# A minibinder against a gammaproteobacterial phosphatase

The starting design, a 69-residue minibinder, lays its fifth strand alongside a strand of the target, a phosphatase (possibly a single domain) from an unclassified gammaproteobacterium.

Target: MIYSFRFLLFVMLLLNANAAFTTNANPISTVLNYQEINPNLVSGGQISYEQIATLPESGIDLVINLTKNPSDVMAREGYEITQLGIDYVHIPVAWSAPTRADYQLFEQLLKSAKNQKVLVHCDANYRASAFIYLFQRLALKVPANEAQNTLETIWPASAWQEYPQWQSFINDRLIEADLSQIFKPT

Starting binder: ELELELPDDVVVVFFASDDGDVYYIDADGEVKKFKVKKKVRAYILRRVPDNDDKLKIRLTLIPEDDDDD

Modelled complex:
Amino acid sequence: MIYSFRFLLFVMLLLNANAAFTTNANPISTVLNYQEINPNLVSGGQISYEQIATLPESGIDLVINLTKNPSDVMAREGYEITQLGIDYVHIPVAWSAPTRADYQLFEQLLKSAKNQKVLVHCDANYRASAFIYLFQRLALKVPANEAQNTLETIWPASAWQEYPQWQSFINDRLIEADLSQIFKPT
Amino acid sequence: ELELELPDDVVVVFFASDDGDVYYIDADGEVKKFKVKKKVRAYILRRVPDNDDKLKIRLTLIPEDDDDD
Repeated sequence: MIYSFRFLLFVMLLLNANAAFTTNANPISTVLNYQEINPNLVSGGQISYEQIATLPESGIDLVINLTKNPSDVMAREGYEITQLGIDYVHIPVAWSAPTRADYQLFEQLLKSAKNQKVLVHCDANYRASAFIYLFQRLALKVPANEAQNTLETIWPASAWQEYPQWQSFINDRLIEADLSQIFKPT
Repeated sequence: ELELELPDDVVVVFFASDDGDVYYIDADGEVKKFKVKKKVRAYILRRVPDNDDKLKIRLTLIPEDDDDD
């Protein structure tokens, strides 16, 4: 009698695990260049409407979009996220010329959201990972080599030569904060 | 700082231009725009309570400084 009861509980637990597995058709971790920076900070490229629908299950409280111009297809991104009860912020960051003011607003938002789970995204996680690198160095005080390893998972070495404005942008912010160890791509 | 109360359930607001164009989707599903006089650095969409126990979407615009013109 006791053994039959324990067997039924074990089977029910297995069935529940399988059901949960089948309900996550498009988890947020499948987004292009997805990264988990820490339990409350994740990043990625452009999310789809199907992936947006999974944000509450992922525990996301705030989305920060750093793309400059949304595509016509993704024009409803902010509305769809907000309808789920998730706060949405759009900071249009120009690929060719990111600015100090862009970063300063981003930093302020993340500091205000330190107890919330935040998704930061752009098109391919290049802008997002660069802004998160600065946040790790300037606000979280993460060691430079650790923050650089995280950034270089996204940015290949050749990209810094092709888009030198991004290394300059990063180093200008580090120099302004009196950090002696600037960013040098590996 | 500009706050707009969106109509019931139908208007989708998004922002695609640093020239001050604010884009939205109206009740018929059509993309529309209106212009604000200042460039916008960022915008925030938040779901907020209405006085009538309904929820609406609040749009907050964060303008750029005048020197950025």

The backbones of binder Tyr43 and Leu45 hydrogen-bond to target His90 and Tyr88, respectively. The binder's second and sixth strands also reach the target helix carrying Ala75, Tyr79 and Thr82. All structures here are computed rather than measured, as is every verdict on whether binding rises, falls or holds. Each step is compared with the baseline, the best design up to that point.

## 1. L45I

Binder Leu45 rests against target Gly78, Thr82 and Tyr88. With isoleucine in its place, computed binding goes down. The variant cannot be placed reliably, so its contacts are unknown; the reshaped side chain may fit poorly between helix and strand.

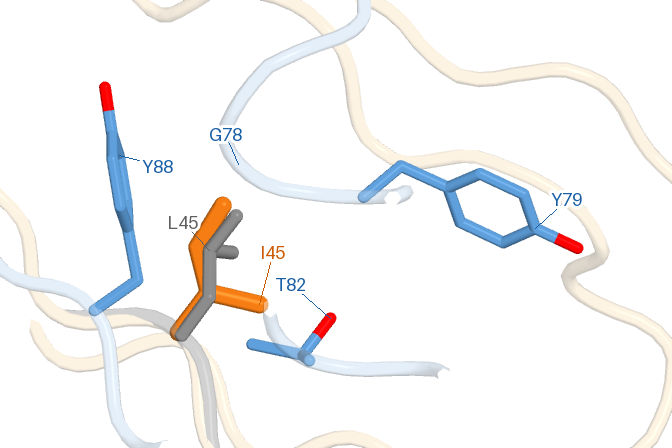
L45I beside target Gly78, Tyr79, Thr82 and Tyr88, with the old side chain gray, the new one orange and target residues blue. Dashes in these pictures mark polar contacts in a single prediction; the text counts only contacts that most of the models share.

## 2. R41K

Binder Arg41 lies against target Ala101 and Leu105. Lysine is predicted to be beneficial and enters the baseline. It forms a salt bridge with target Asp102, suggesting that the shorter side chain positions its charge better. Elsewhere, binder Phe15 gains contact with target Pro92.

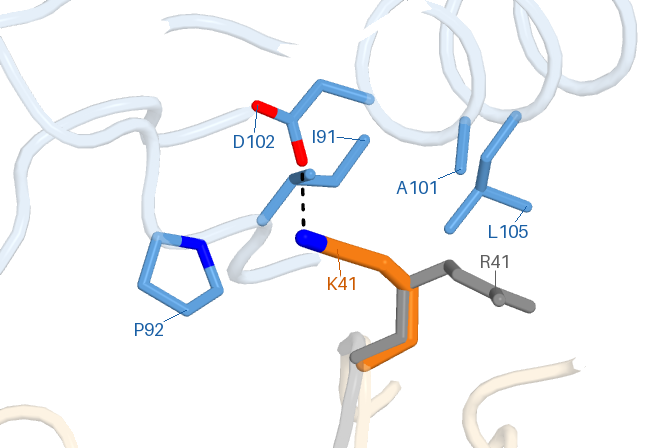
R41K near target Ala101, Asp102 and Leu105.

## 3. D8I/V11I

In the binder, Asp8 has no lasting target contact, and Val11 only grazes target Tyr79. The modelled interface improves greatly, and both mutations are kept. Ile8 lies against target Gln83 and hydrogen-bonds to it through the backbone, while Ile11 meets target Arg76 and Tyr79. Added nonpolar coverage of the helix probably helps, though neither mutation can be credited separately.

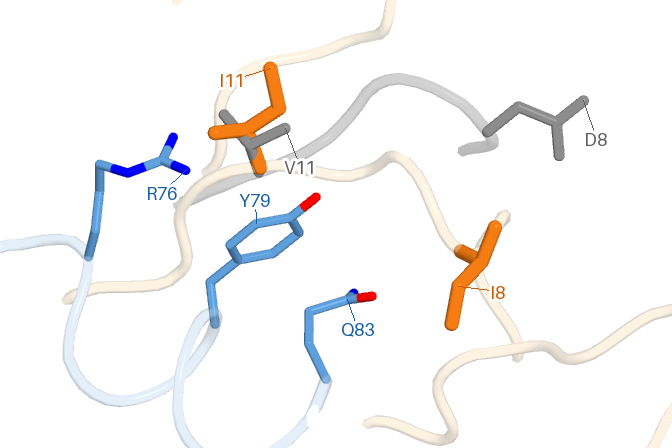
D8I/V11I with target Arg76, Tyr79 and Gln83.

## 4. V13A/D69N

Binder Val13 brushes target Ala75, and the binder's terminal Asp69 makes no persistent contact. The pair is predicted to be neutral and is not retained. Ala13 touches target Arg76, while the binder's new Asn69 remains unengaged, so neither original side chain appears essential.

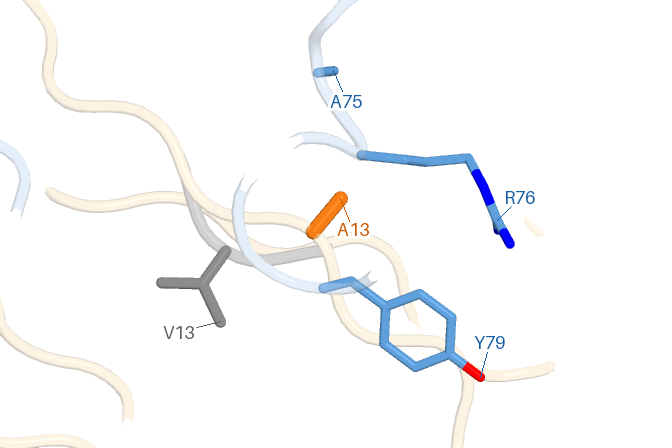
V13A near target Ala75, Arg76 and Tyr79.

## 5. V12T/L45A

Binder Val12 lightly touches target Ala75, while binder Leu45 spans target Gly78, Thr82 and Tyr88. The result is a predicted loss. Ala45 keeps the backbone bond and the Thr82 contact but no longer fills the space by Gly78 and Tyr88. Thr12 meets target Tyr79, which binder Ile11 releases. Either disturbance could be responsible.

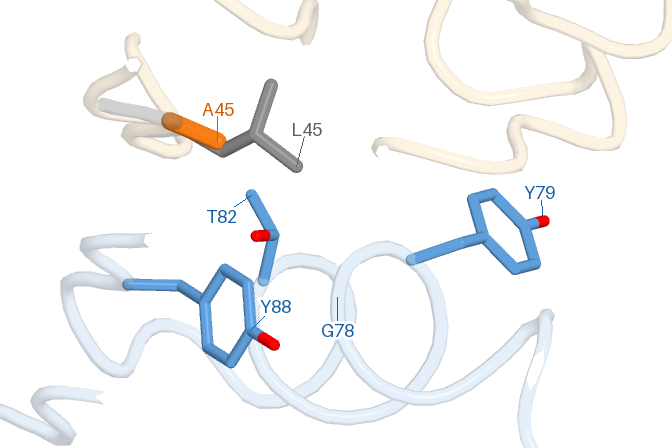
L45A with target Gly78, Tyr79, Thr82 and Tyr88.

## 6. R47K

Binder Arg47 hydrogen-bonds to the backbone of target Gln83 and leans on Gly85. Lysine is predicted to be deleterious. It preserves the hydrogen bond but loses the Gly85 contact, hinting that charge alone does not satisfy this position.

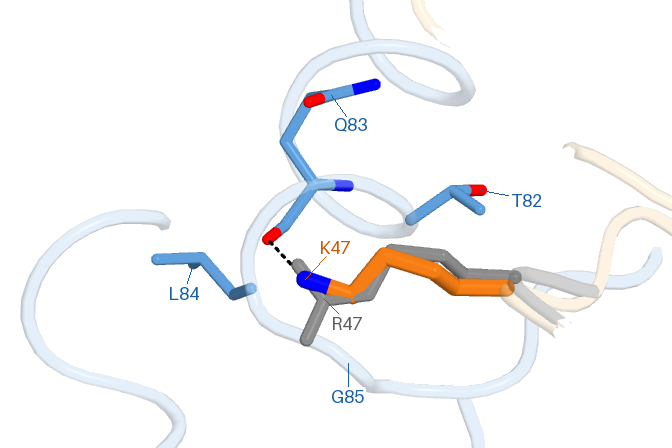
R47K beside target Thr82, Gln83, Leu84 and Gly85.

## 7. V12S

This step changes only binder Val12, at the edge of target Ala75. Computed binding goes down. Ser12 hydrogen-bonds to the Ala75 backbone and touches target Arg76, but binder Ile11 again loses target Tyr79. Valine may matter for holding its neighbour in place.

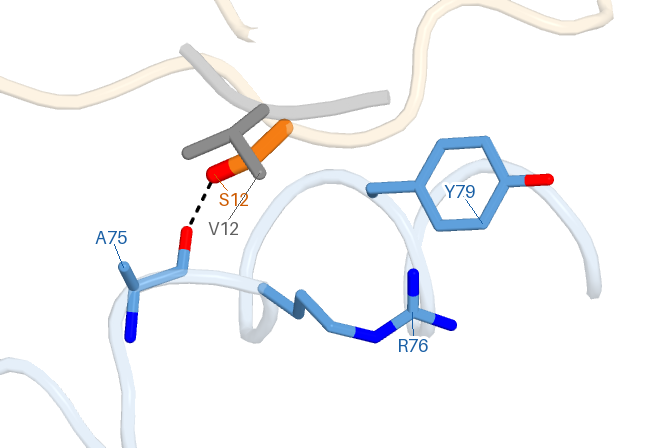
V12S near target Ala75, Arg76 and Tyr79.

## 8. A16L/D69N

Binder Ala16 just reaches target Asn69, and binder Asp69 has no stable partner. These mutations are predicted to be tolerated, without displacing the baseline. Leu16 finds target Pro92, and the binder's terminus stays free. Extra bulk may add little where binder Phe15 already covers that proline.

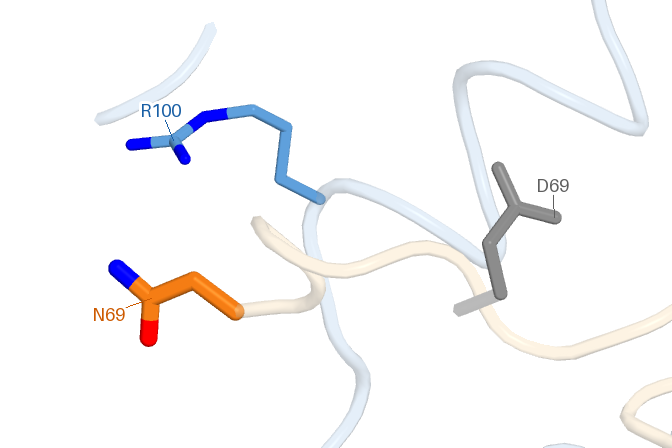
D69N and target Arg100, with the old binder superimposed on the new pose.

## 9. R46L

Binder Arg46 lies along target Asp87 and forms a salt bridge with it. With leucine, the modelled interface deteriorates sharply, and no dependable binding arrangement emerges. A nonpolar side chain is probably a poor neighbour for the carboxylate.

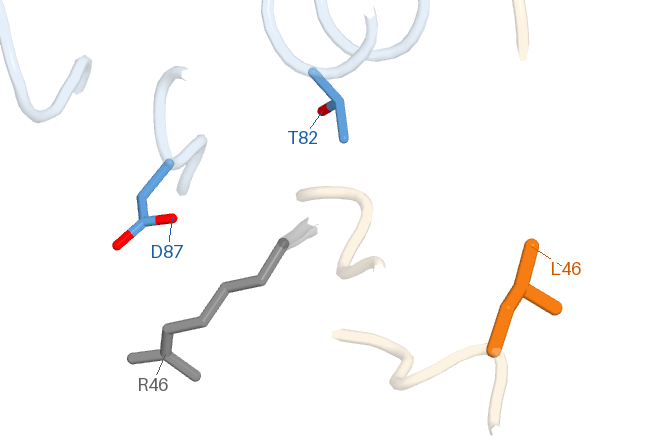
R46L near target Thr82 and Asp87, with the variant superimposed on the earlier design's pose.

## 10. V12G/I44E

Binder Val12 skims target Ala75, and binder Ile44 sits against target Val89. A large predicted loss follows. Glu44 still touches Val89 but brings negative charge close to target Asp87, while Gly12 scarcely reaches the helix. Binder Asp18 also loses its salt bridge to target Lys68. Repulsion and a loosened strand could both contribute.

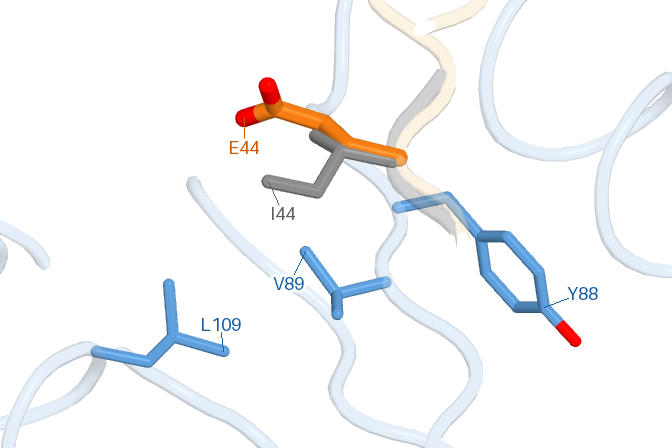
I44E with target Tyr88, Val89 and Leu109.

## 11. Y43M/R47K

Binder Tyr43 contacts target Tyr88 and His90, while binder Arg47 engages target Gln83 and Gly85. The combination is predicted to be severely damaging. Lys47 keeps both partners here, and Met43 retains His90 but loses Tyr88. Since R47K alone cost less, removing the aromatic ring probably deepens the loss.

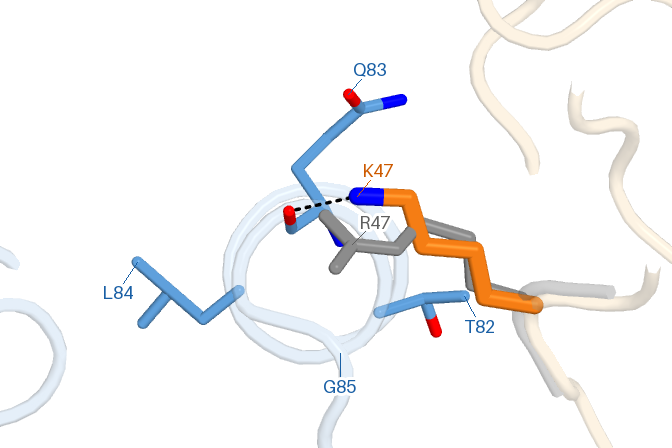
R47K, from the double mutant, beside target Thr82, Gln83 and Gly85.

## 12. I11M/L45T

Binder Ile11 covers target Arg76 and Tyr79, and binder Leu45 nestles among target Gly78, Thr82 and Tyr88. Computed binding is essentially unchanged, so the baseline stands. Met11 keeps both helix contacts. Thr45 covers less surface but hydrogen-bonds to Thr82, a possible compensation unavailable to alanine or isoleucine. Threonine, like isoleucine, branches near the backbone, so branching alone cannot explain step 1.

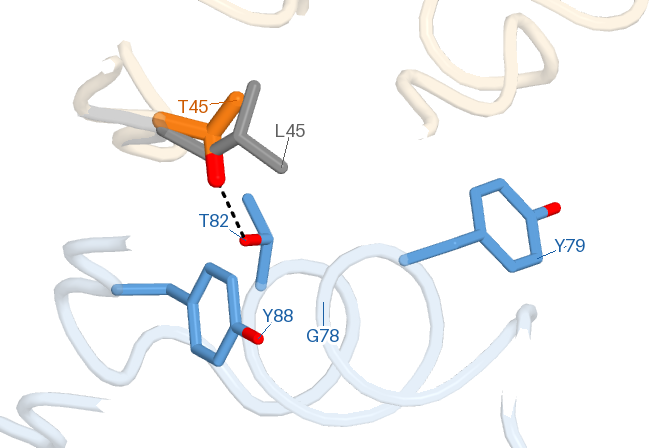
L45T with target Gly78, Tyr79, Thr82 and Tyr88.

## 13. I44V

Binder Ile44, which rests on target Val89, is shortened by a methyl group. The modelled interface deteriorates. Val44 touches the same residue, so the contacts offer no clear explanation; it may simply bury less nonpolar surface.

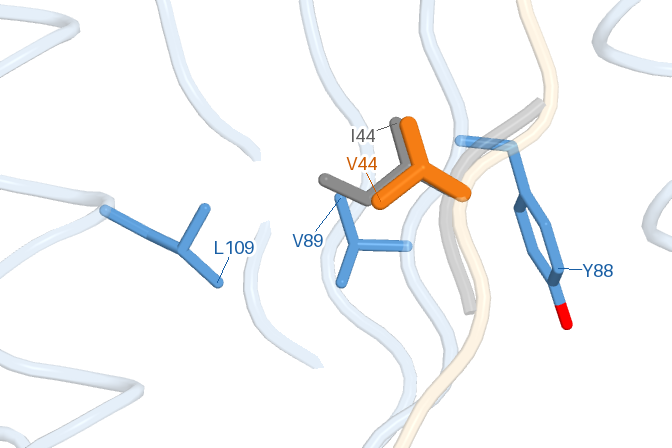
I44V near target Tyr88, Val89 and Leu109.

## 14. I8N/R47P

Binder Ile8 and Arg47 both hydrogen-bond to target Gln83, and Arg47 also touches target Gly85. The pair is predicted to be advantageous and becomes the baseline. Asn8 disengages, while Pro47 fits against target Thr82, Gly85 and Asp87. Binder Leu55 takes over Gln83 with a backbone hydrogen bond, and binder Ile57 regains target Tyr79. The compact ring may allow this closer fit, although its effect is not isolated.

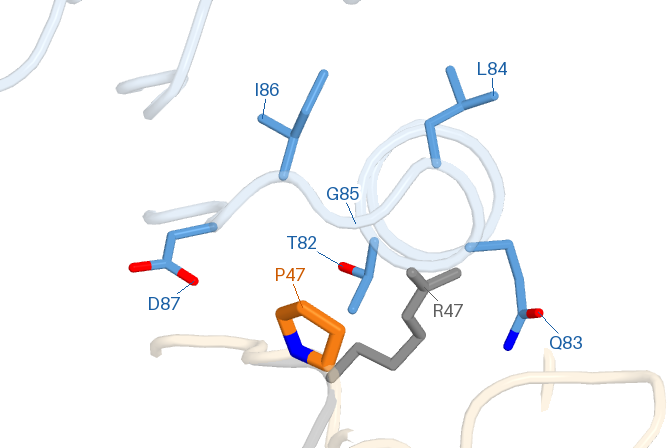
R47P with target Thr82, Gln83, Gly85 and Asp87.

## 15. Y43H/K54R

Binder Tyr43 lies against target Tyr88 and His90, hydrogen-bonding to the latter, while binder Lys54 only brushes target Tyr79 and Gln83. Computed binding drops steeply. Arg54 hydrogen-bonds to Tyr79, but His43 loses Tyr88 and the side-chain bond to His90. The binder shifts, and its Phe15 leaves target His90 and Pro92. The smaller ring may anchor the strand less well, though Arg54 could also drive the shift.

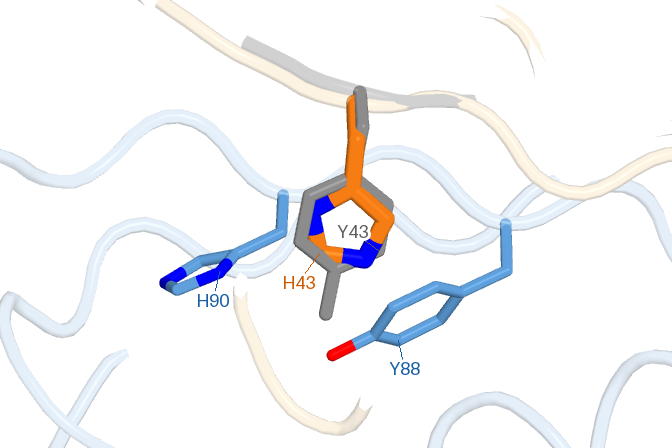
Y43H beside target Tyr88 and His90.

## 16. P47K/L55I

Binder Pro47 touches target Thr82, Gly85 and Asp87, and binder Leu55 holds target Gln83. The mutations are predicted to be strongly deleterious. Lys47 bonds to the Gln83 backbone and keeps Gly85, but gives up Thr82 and Asp87. Ile55 still touches Gln83 without its backbone bond. Together they appear to undo the arrangement reached in step 14.

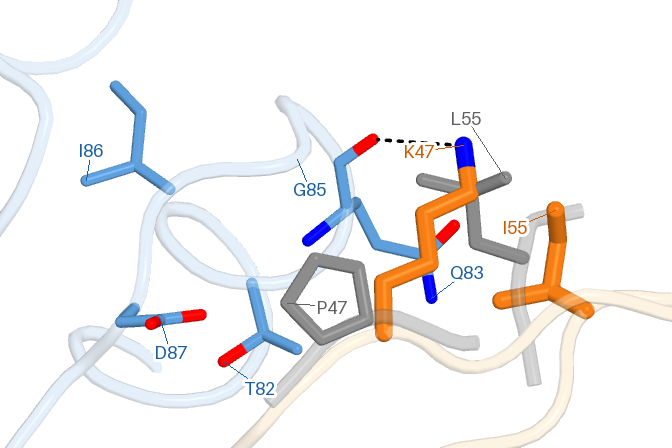
P47K/L55I with target Thr82, Gln83, Gly85 and Asp87.

## 17. Y43K/I44T

Binder Tyr43 and Ile44 together cover target Tyr88, Val89 and His90. Replacing them brings a large predicted loss, and the binder's placement becomes uncertain. Exchanging adjacent, largely hydrophobic side chains for polar ones probably weakens the centre of the interface, though their shares cannot be separated.

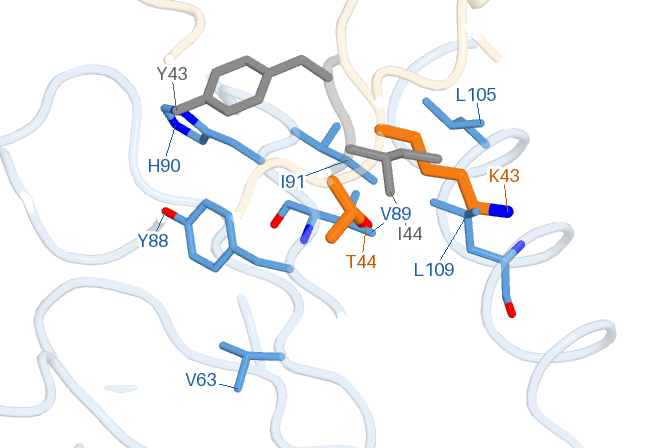
Y43K/I44T near target Tyr88, Val89 and His90, with the variant superimposed on the earlier design's pose.

## 18. R46K

In this baseline, binder Arg46 lies against target Asp87 without a steady salt bridge. With lysine, computed binding goes down. The Asp87 contact persists, leaving the cause unclear. Arginine's broad guanidinium group may suit this surface better than either lysine's amine or leucine's hydrocarbon.

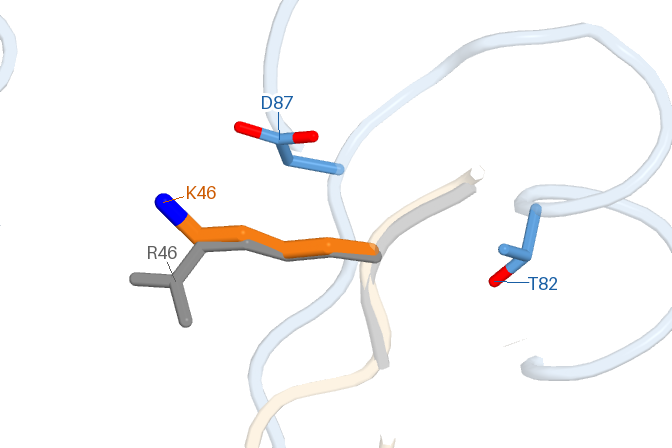
R46K near target Thr82 and Asp87.

## What the target wants from a binder

The best design comes from step 14 and differs from the start by D8N/V11I/R41K/R47P. Its predicted binding is far better, and its interface is modelled with confidence.

Final binder: ELELELPNDVIVVFFASDDGDVYYIDADGEVKKFKVKKKVKAYILRPVPDNDDKLKIRLTLIPEDDDDD

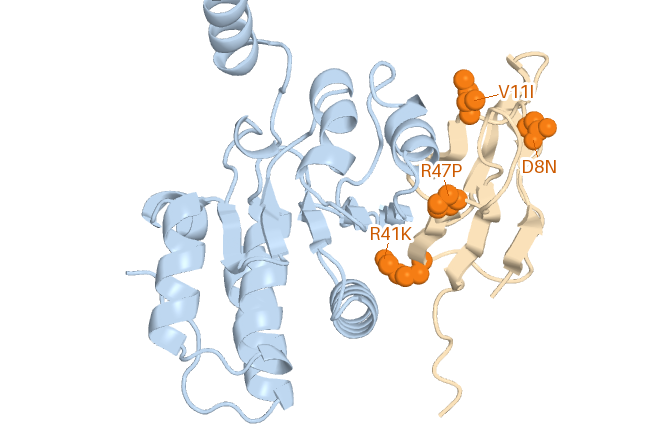
The final complex, with the target pale blue, the binder pale orange and side chains that differ from the start as orange spheres.

The predictions favor a binder strand paired with target Tyr88 through His90. Along it, they favor tyrosine at binder position 43 against Tyr88 and His90, isoleucine at 44 over Val89, and leucine at 45 between strand and helix, where threonine is tolerated alongside I11M. At the flanks, they favor Lys41 facing target Asp102, Arg46 beside target Asp87, and Pro47 near target Gly85, the last gained together with Asn8.

Against the target helix, the preferred binder side chains are nonpolar: isoleucine or possibly methionine at 11, valine at 12, and Leu55 and Ile57 near target Gln83, Thr82 and Tyr79. The predictions argue against replacing binder Tyr43 or Arg46, putting a smaller or acidic residue at 44, isoleucine at 45 or lysine at 47, and making position 12 smaller or more polar. Even conservative substitutions along the paired strand can lower computed binding.